The target is the sigma 54 modulation protein / S30EA ribosomal protein from Flavobacteriales, or possibly one domain of it: MEILINTDHNVESSEEMIAYYKSEIQDDFERFNEHLTRIEVKISDENGEKFSERDKKCVMEARLKGMQPFVVTSHEDTVKKAVKDASNKLKKSLDSTMGRLSDH

The starting design is a 68-residue helical minibinder: SLRRELRTRARFFDGFLRQSFGAEEARESIAAARRLARALGDGAASLDSDRFRRAYRSYLRERRRYFA

This is the structural model for those sequences.
Amino acid sequence: MEILINTDHNVESSEEMIAYYKSEIQDDFERFNEHLTRIEVKISDENGEKFSERDKKCVMEARLKGMQPFVVTSHEDTVKKAVKDASNKLKKSLDSTMGRLSDH
Amino acid sequence: SLRRELRTRARFFDGFLRQSFGAEEARESIAAARRLARALGDGAASLDSDRFRRAYRSYLRERRRYFA
Repeated sequence: MEILINTDHNVESSEEMIAYYKSEIQDDFERFNEHLTRIEVKISDENGEKFSERDKKCVMEARLKGMQPFVVTSHEDTVKKAVKDASNKLKKSLDSTMGRLSDH
Repeated sequence: SLRRELRTRARFFDGFLRQSFGAEEARESIAAARRLARALGDGAASLDSDRFRRAYRSYLRERRRYFA
């Protein structure tokens, strides 16, 4: 599968940061690799003008072979937590779908 | 230059730690990144100095905790 990670201007990024999260997501979704074409990740910080908590937002989209994509959203106080929460939500949807496909 | 490149890497490591883990959890690693950035800023330390060498060694040690 292909993994694409993008950040908005409120989240500083570097090649090392991108590689860090690509590696985590690759490992986390390895068992779905034959069914996924792409995982797209959008990381943003909504706290640019506020004193709010859980300002890190992660939108994660899984594109499957021959099926409509799944999209989830997570808000947490750090990027790592937001990515993990989005990944867990997305895996729950994928497990449900793969369970239906393998019930024969 | 090498000085500028190292200062930029220390700054990005600081940002990565604050955004990914938070200032409290990554406090020691952020401090190491900031000490290196200060040693490289304004030409305050020679790259041959003990101050730079200690800061760089500490930075590398903290960096290994996150990037293998």

The site on the target comprises a loop from N10 to S14, a helix bearing E16, M17, Y20 and Y21, the strand residue K56, and T78, V79 and K80 at the start of another helix. Along the binder's first helix, F16 rests on target M17 and Y20, Q19 and S20 form hydrogen bonds with the target backbone, and F21 lies against target K80. Near the binder's C-terminus, R63 pairs with target E16, and F67 covers target E16 and Y20. All structures here are predictions, and every effect on binding is a judgement computed from them, with nothing measured.

Trial 1 combines Q19→I and R63→K in the binder, and predicted binding is much weaker than for the starting design. Binder Q19 had touched target V11, E12 and K56 and hydrogen-bonded to the backbones of E12 and V79, while binder R63 formed a salt bridge with target E16. The variant cannot be placed reliably, so its contacts are unknown, and the trial does not separate the swaps.

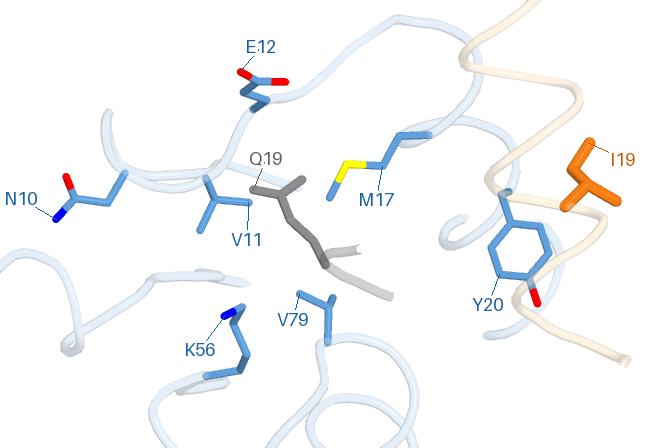
Q19→I, with the variant laid onto the earlier pose, the old side chain gray, the new one orange, and target residues including V11, E12 and V79 blue. Only one of the repeated predictions is pictured each time, with dashes for its possible hydrogen bonds; the text goes by what most predictions agree on, which may be fewer bonds.

Trial 2 makes F12→Q in the first helix, and the modelled interface improves. The phenylalanine only grazed target E12 and S13, and the glutamine is just as lightly engaged with target E12 and S14. These contacts explain little, although an amide may suit the polar edge of the site better than an exposed ring. The swap is carried forward.

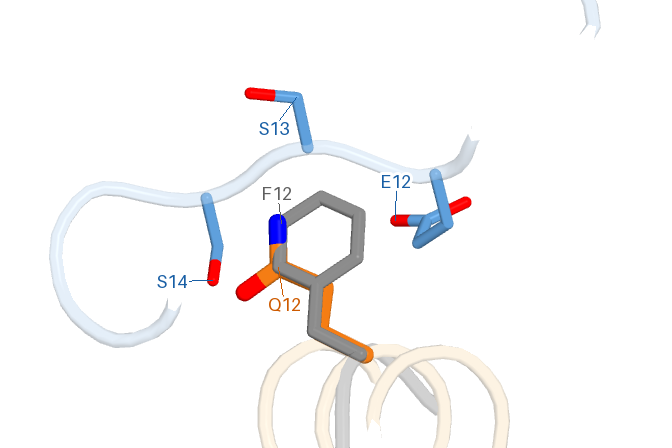
F12→Q beside target E12, S13 and S14.

With Q19→W, trial 3 is far less likely to bind, by the model, than the best design so far. No dependable pose emerges. The large indole plausibly cannot reproduce the way glutamine fits among target V11, E12 and K56 while reaching the backbone of E12. Binder Q19 stays.

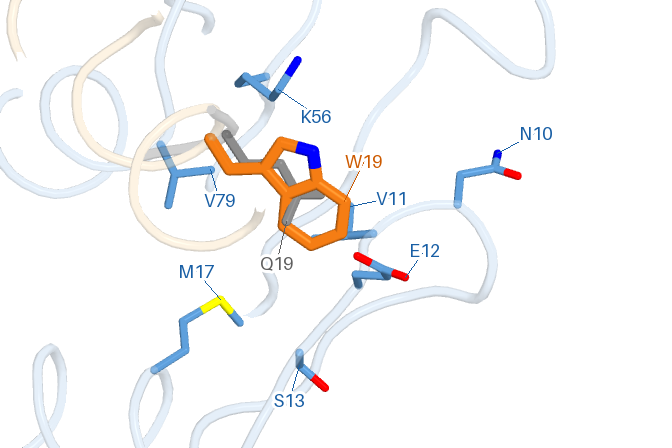
Q19→W among target V11, E12, K56 and V79.

Trial 4, S20→V, leaves predicted binding about the same. Valine gives up the serine's hydrogen bond to target Y21 and instead nestles against target Y21, V79 and K80, while its backbone keeps the bonds to T78 and K80. Elsewhere, binder E25 gains a salt bridge with target K80, and binder F67 reaches target M17. The new contacts may offset the lost bond, but serine is retained.

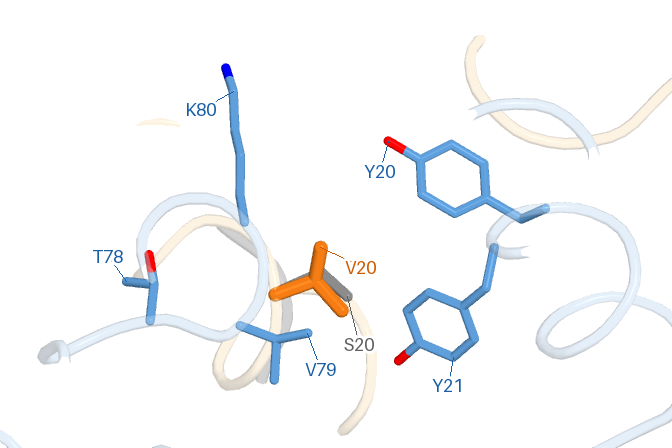
S20→V with target Y21, T78, V79 and K80.

In trial 5, R63→Y in the third helix is computed to be unfavorable. Tyrosine lies against target E16 and hydrogen-bonds to it, and binder F67 adds contact with target M17, but the salt bridge from position 63 is gone. In this design, a neutral donor seems an incomplete substitute for a positive charge, and the swap is dropped.

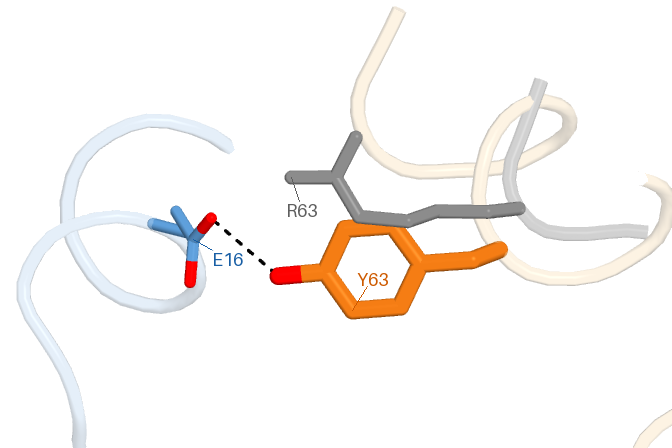
R63→Y next to target E16.

Trial 6 introduces F21→N, and the variant is predicted to bind much more weakly. In the best design so far, binder F21 leans on target Y20 and K80; with asparagine, the model finds no convincing arrangement. A short polar side chain probably cannot replace a ring that covers aromatic surface and the hydrocarbon stem of a lysine.

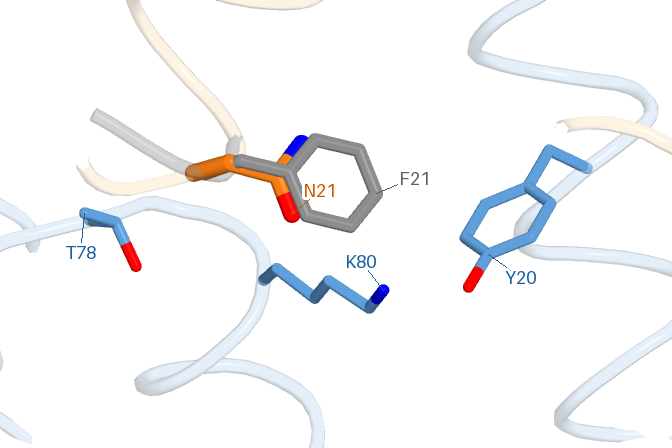
F21→N near target Y20, T78 and K80.

Trial 7 pairs F16→M with R63→H, and the modelled interface deteriorates sharply. Methionine keeps contact with target M17 but leaves Y20 for the target's loop residues E12, S13 and S14. Histidine, shorter than arginine and mostly neutral, scarcely reaches target E16. Binder S20 and F67 both gain contact with target M17, evidently without making up the difference. Either swap could be responsible, and neither is kept.

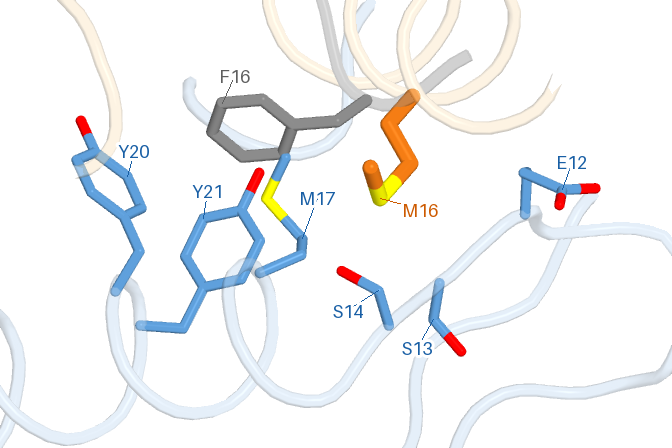
F16→M with target E12, S13, S14, M17 and Y20.

In trial 8, G15→S gives a design that is predicted to bind more tightly. Glycine hardly met target E12, whereas serine sits against it and forms a hydrogen bond. Binder Q12 also settles onto target S14, while binder Q19 loses contact with target K56. The new bond is a likely contributor, and replacing flexible glycine may also steady the first helix. The best design so far now carries Q12 and S15.

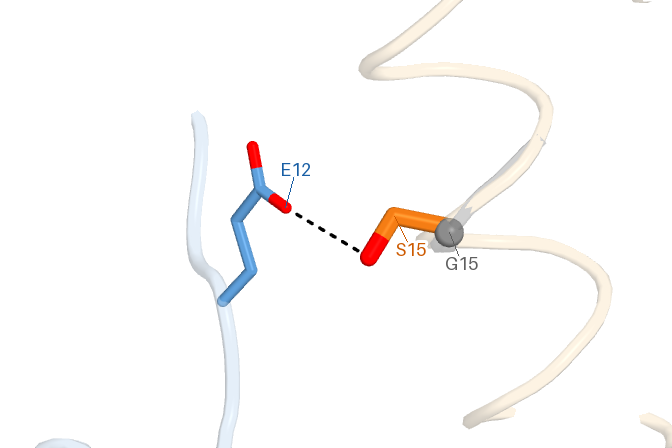
G15→S beside target E12.

Trial 9 adds a hydroxyl through F21→Y, a swap computed to be strongly unfavorable. The ring still lies on target K80 and even gains a hydrogen bond to target Y20, so the contacts do not account for the loss. One possibility is that stripping water from the hydroxyl costs more than the bond returns. Binder F21 remains.

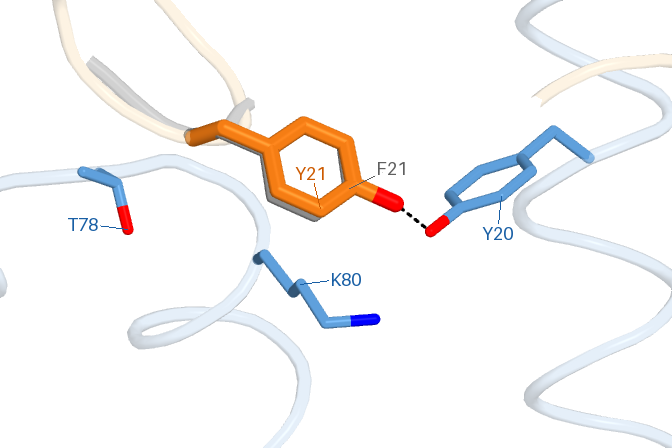
F21→Y near target Y20, T78 and K80.

Trial 10 repeats Q19→W, now alongside binder S15, and predicted binding is far weaker. This time there is a pose to inspect: tryptophan touches target V11, D45 and K56 and preserves the main-chain bond to V79. It loses the glutamine's hydrogen bond to the backbone of target E12, which suggests that extra surface is poor compensation for a well-placed amide.

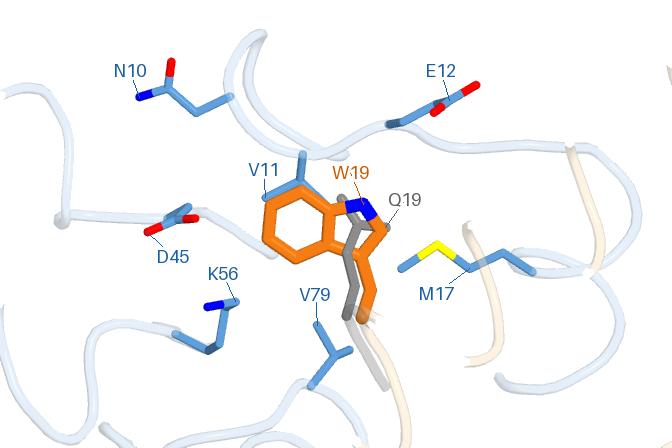
Q19→W with target V11, E12, D45, K56 and V79.

After F16→Y in trial 11, the design is much less likely to bind, by the model. Binder F16 had rested on target M17 and Y20, and the tyrosine variant has no trustworthy pose. That largely nonpolar patch may offer neither room nor a partner for a hydroxyl. The phenylalanine is kept.

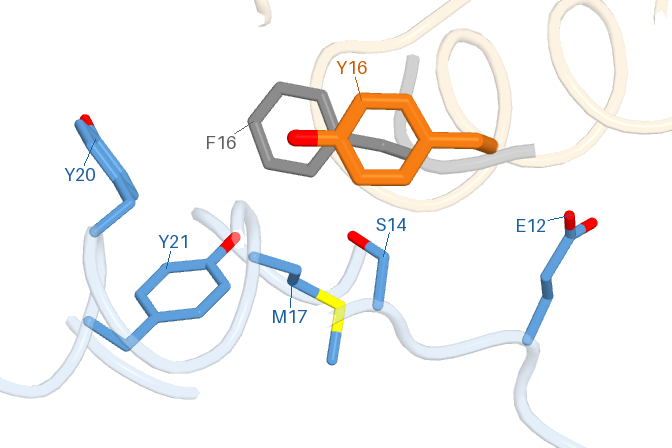
F16→Y among target S14, M17, Y20 and Y21.

Trial 12 reverses a charge in the second helix with R34→E, and predicted binding is weaker. Neither side chain makes lasting contact with the target, so the effect is presumably indirect, perhaps a reduced attraction to the acidic site. Binder R9 loses a salt bridge with target E16, and binder S15 loses its hydrogen bond to target E12. Binder Q12 shifts from target S14 to E12, while binder Q19 picks up target K56 and a bond to the backbone of N10. The swap is discarded.

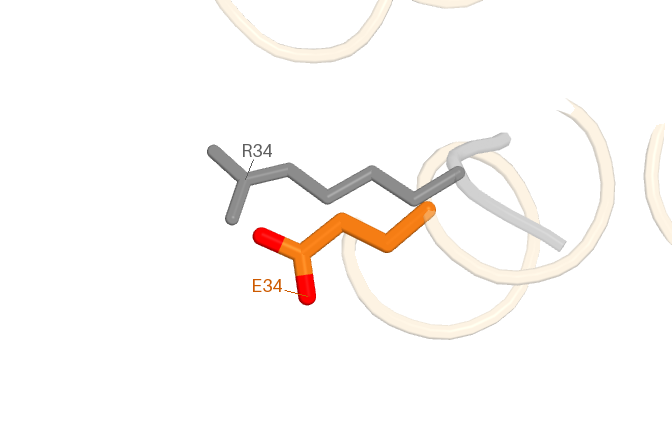
R34→E, with no target residue near enough to be drawn.

Trial 13 makes Q19→I alone, and the modelled interface deteriorates greatly. Isoleucine keeps the main-chain bond to target V79 and presses against K56 and V79, but it loses the contact with target V11 and the hydrogen bond to the backbone of E12. The salt bridge from binder R9 to target E16 also disappears. As with tryptophan, hydrophobic contact seems unable to replace the glutamine's hold on the loop.

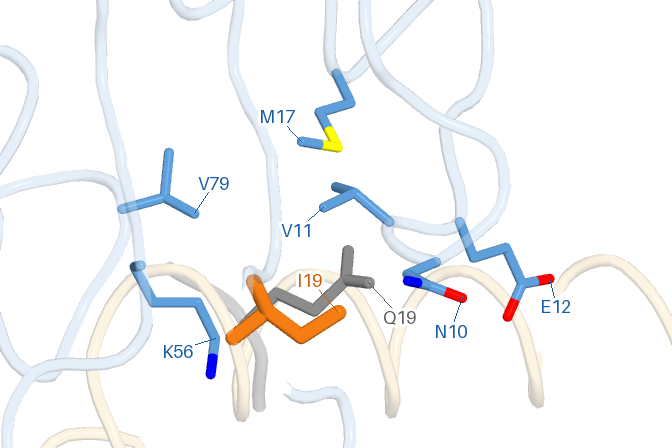
Q19→I with target V11, E12, K56 and V79.

Q19→N and S20→W come together in trial 14, and the pair is computed to be highly unfavorable. The original residues hydrogen-bonded to target E12, Y21, T78, V79 and K80, whereas the variant cannot be positioned with any certainty. Asparagine may be too short to reach the loop, and tryptophan too large for the serine's place, but their effects cannot be told apart.

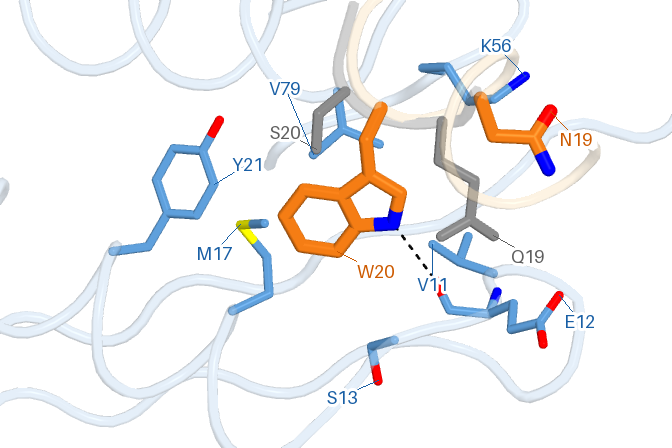
S20→W and Q19→N among target V11, E12, M17, Y21 and V79.

In trial 15, R11→V leaves the design about as likely to bind, by the model. Neither residue engages the target consistently from this first-helix position. Binder R9 loses its salt bridge with target E16 at no apparent cost, suggesting that this pairing matters little. The best design so far keeps R11.

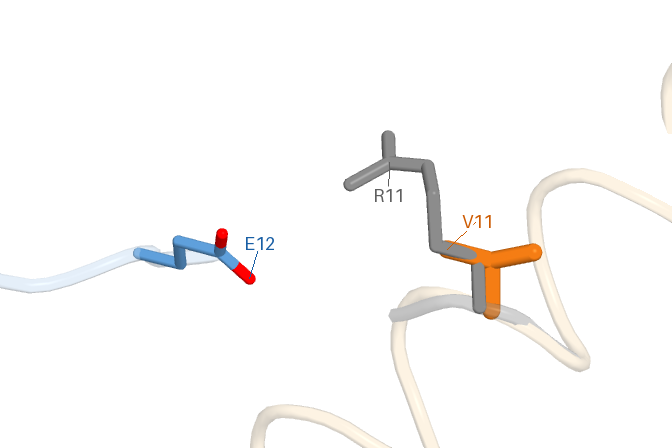
R11→V near target E12.

Trial 16, R63→L, is predicted to bind far more weakly. Leucine loses the salt bridge with target E16 and finds no stable contact in its place. Binder S15 also loses its bond to target E12, and binder Q12 and Q19 rearrange as in trial 12. Set beside the milder loss with tyrosine, this suggests that position 63 needs a polar group able to reach the carboxylate.

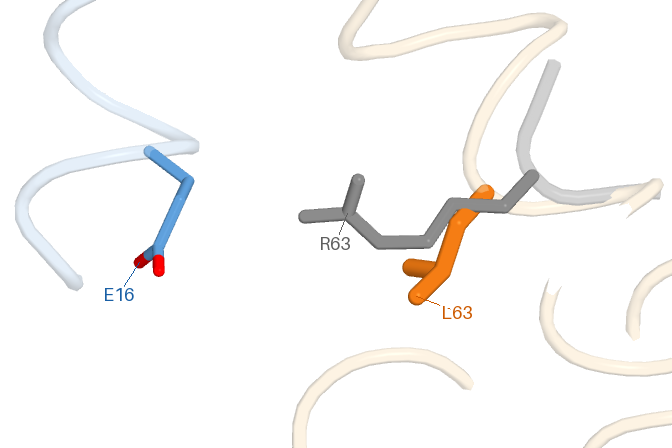
R63→L next to target E16.

Trial 17 combines T8→R with R63→Y, and predicted binding is essentially unchanged. Binder position 8 has no persistent target contact before or after, and tyrosine again replaces the salt bridge with a hydrogen bond and close contact to target E16. The new arginine might compensate by restoring overall charge, but the binder has also acquired S15 since trial 5, so the difference cannot be assigned to it. Neither swap is adopted.

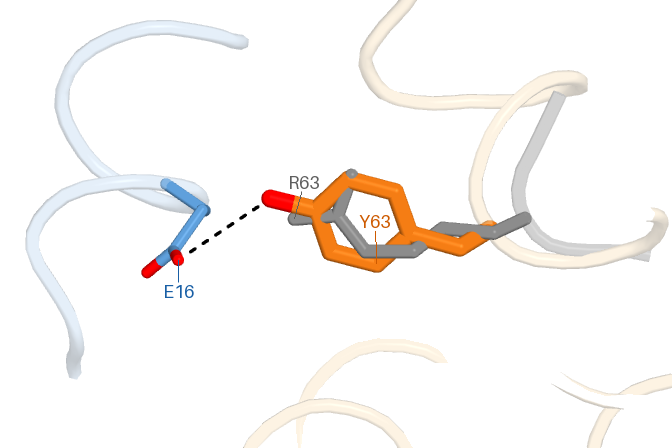
R63→Y with target E16.

Trial 18 brings R9→S together with F67→Y, and predicted binding is stronger. Serine gives up the arginine's salt bridge with target E16, while tyrosine, in the binder's terminal loop, covers target E16 and Y20 as phenylalanine did. The contacts offer no clear cause, and neither swap can be credited alone. Both enter the best design so far, in which binder R11 forms a salt bridge with target E12.

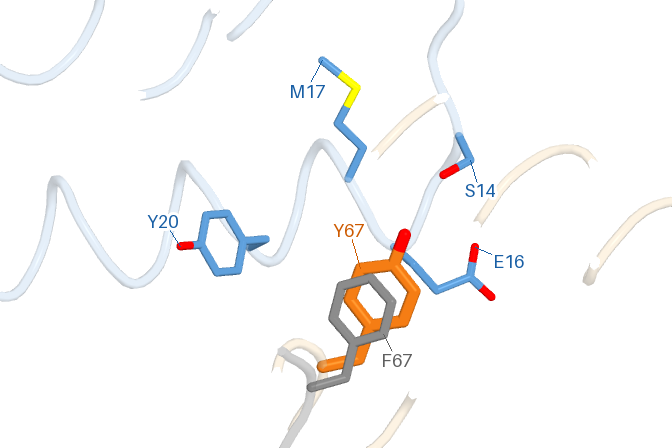
F67→Y beside target S14, E16, M17 and Y20.

In trial 19, Q19→W accompanies the reversal Y67→F, and the modelled interface deteriorates severely. Tryptophan spreads over target N10, V11, D45 and K56 and keeps the main-chain bond to V79, but again lacks the bond to the backbone of E12. Binder R11 loses its salt bridge with target E12 too. Position 67 keeps its contacts, so the earlier tryptophan trials make Q19→W the likelier cause.

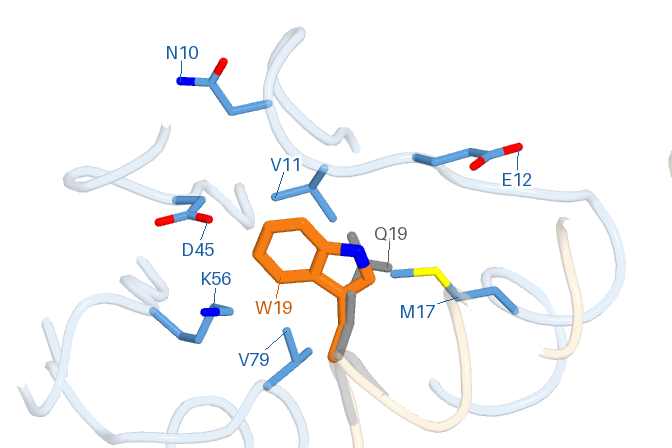
Q19→W among target N10, V11, E12, D45 and K56.

The best design overall comes from trial 18 and carries R9→S, F12→Q, G15→S and F67→Y. Its interface is modelled with confidence, and it is predicted to bind far more tightly than the starting design. Its sequence is: SLRRELRTSARQFDSFLRQSFGAEEARESIAAARRLARALGDGAASLDSDRFRRAYRSYLRERRRYYA

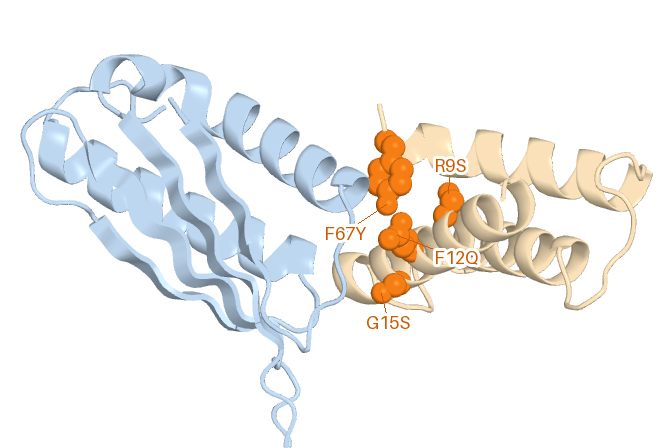
The whole final complex, with the target pale blue, the binder pale orange, and side chains that differ from the start as orange spheres.

Against this target, the predictions favor a helix that presents F16, Q19 and F21. Glutamine at 19 reaches the backbone of target E12, while the main chain at binder positions 19 and 20 bonds to target T78, V79 and K80, with serine or valine about equally acceptable at 20. The phenylalanines cover target M17, Y20 and K80, and arginine at 63 is the most dependable partner tried for target E16.

Around this core, the predictions favor modest polar side chains facing the target's loop, glutamine at 12 and serine at 15, along with serine at 9 and tyrosine at 67 as a pair. They argue against bulky or branched hydrophobic residues at 19, tyrosine at 16 or 21, asparagine at 21, leucine at 63 and glutamate at 34, even where such swaps add new contacts.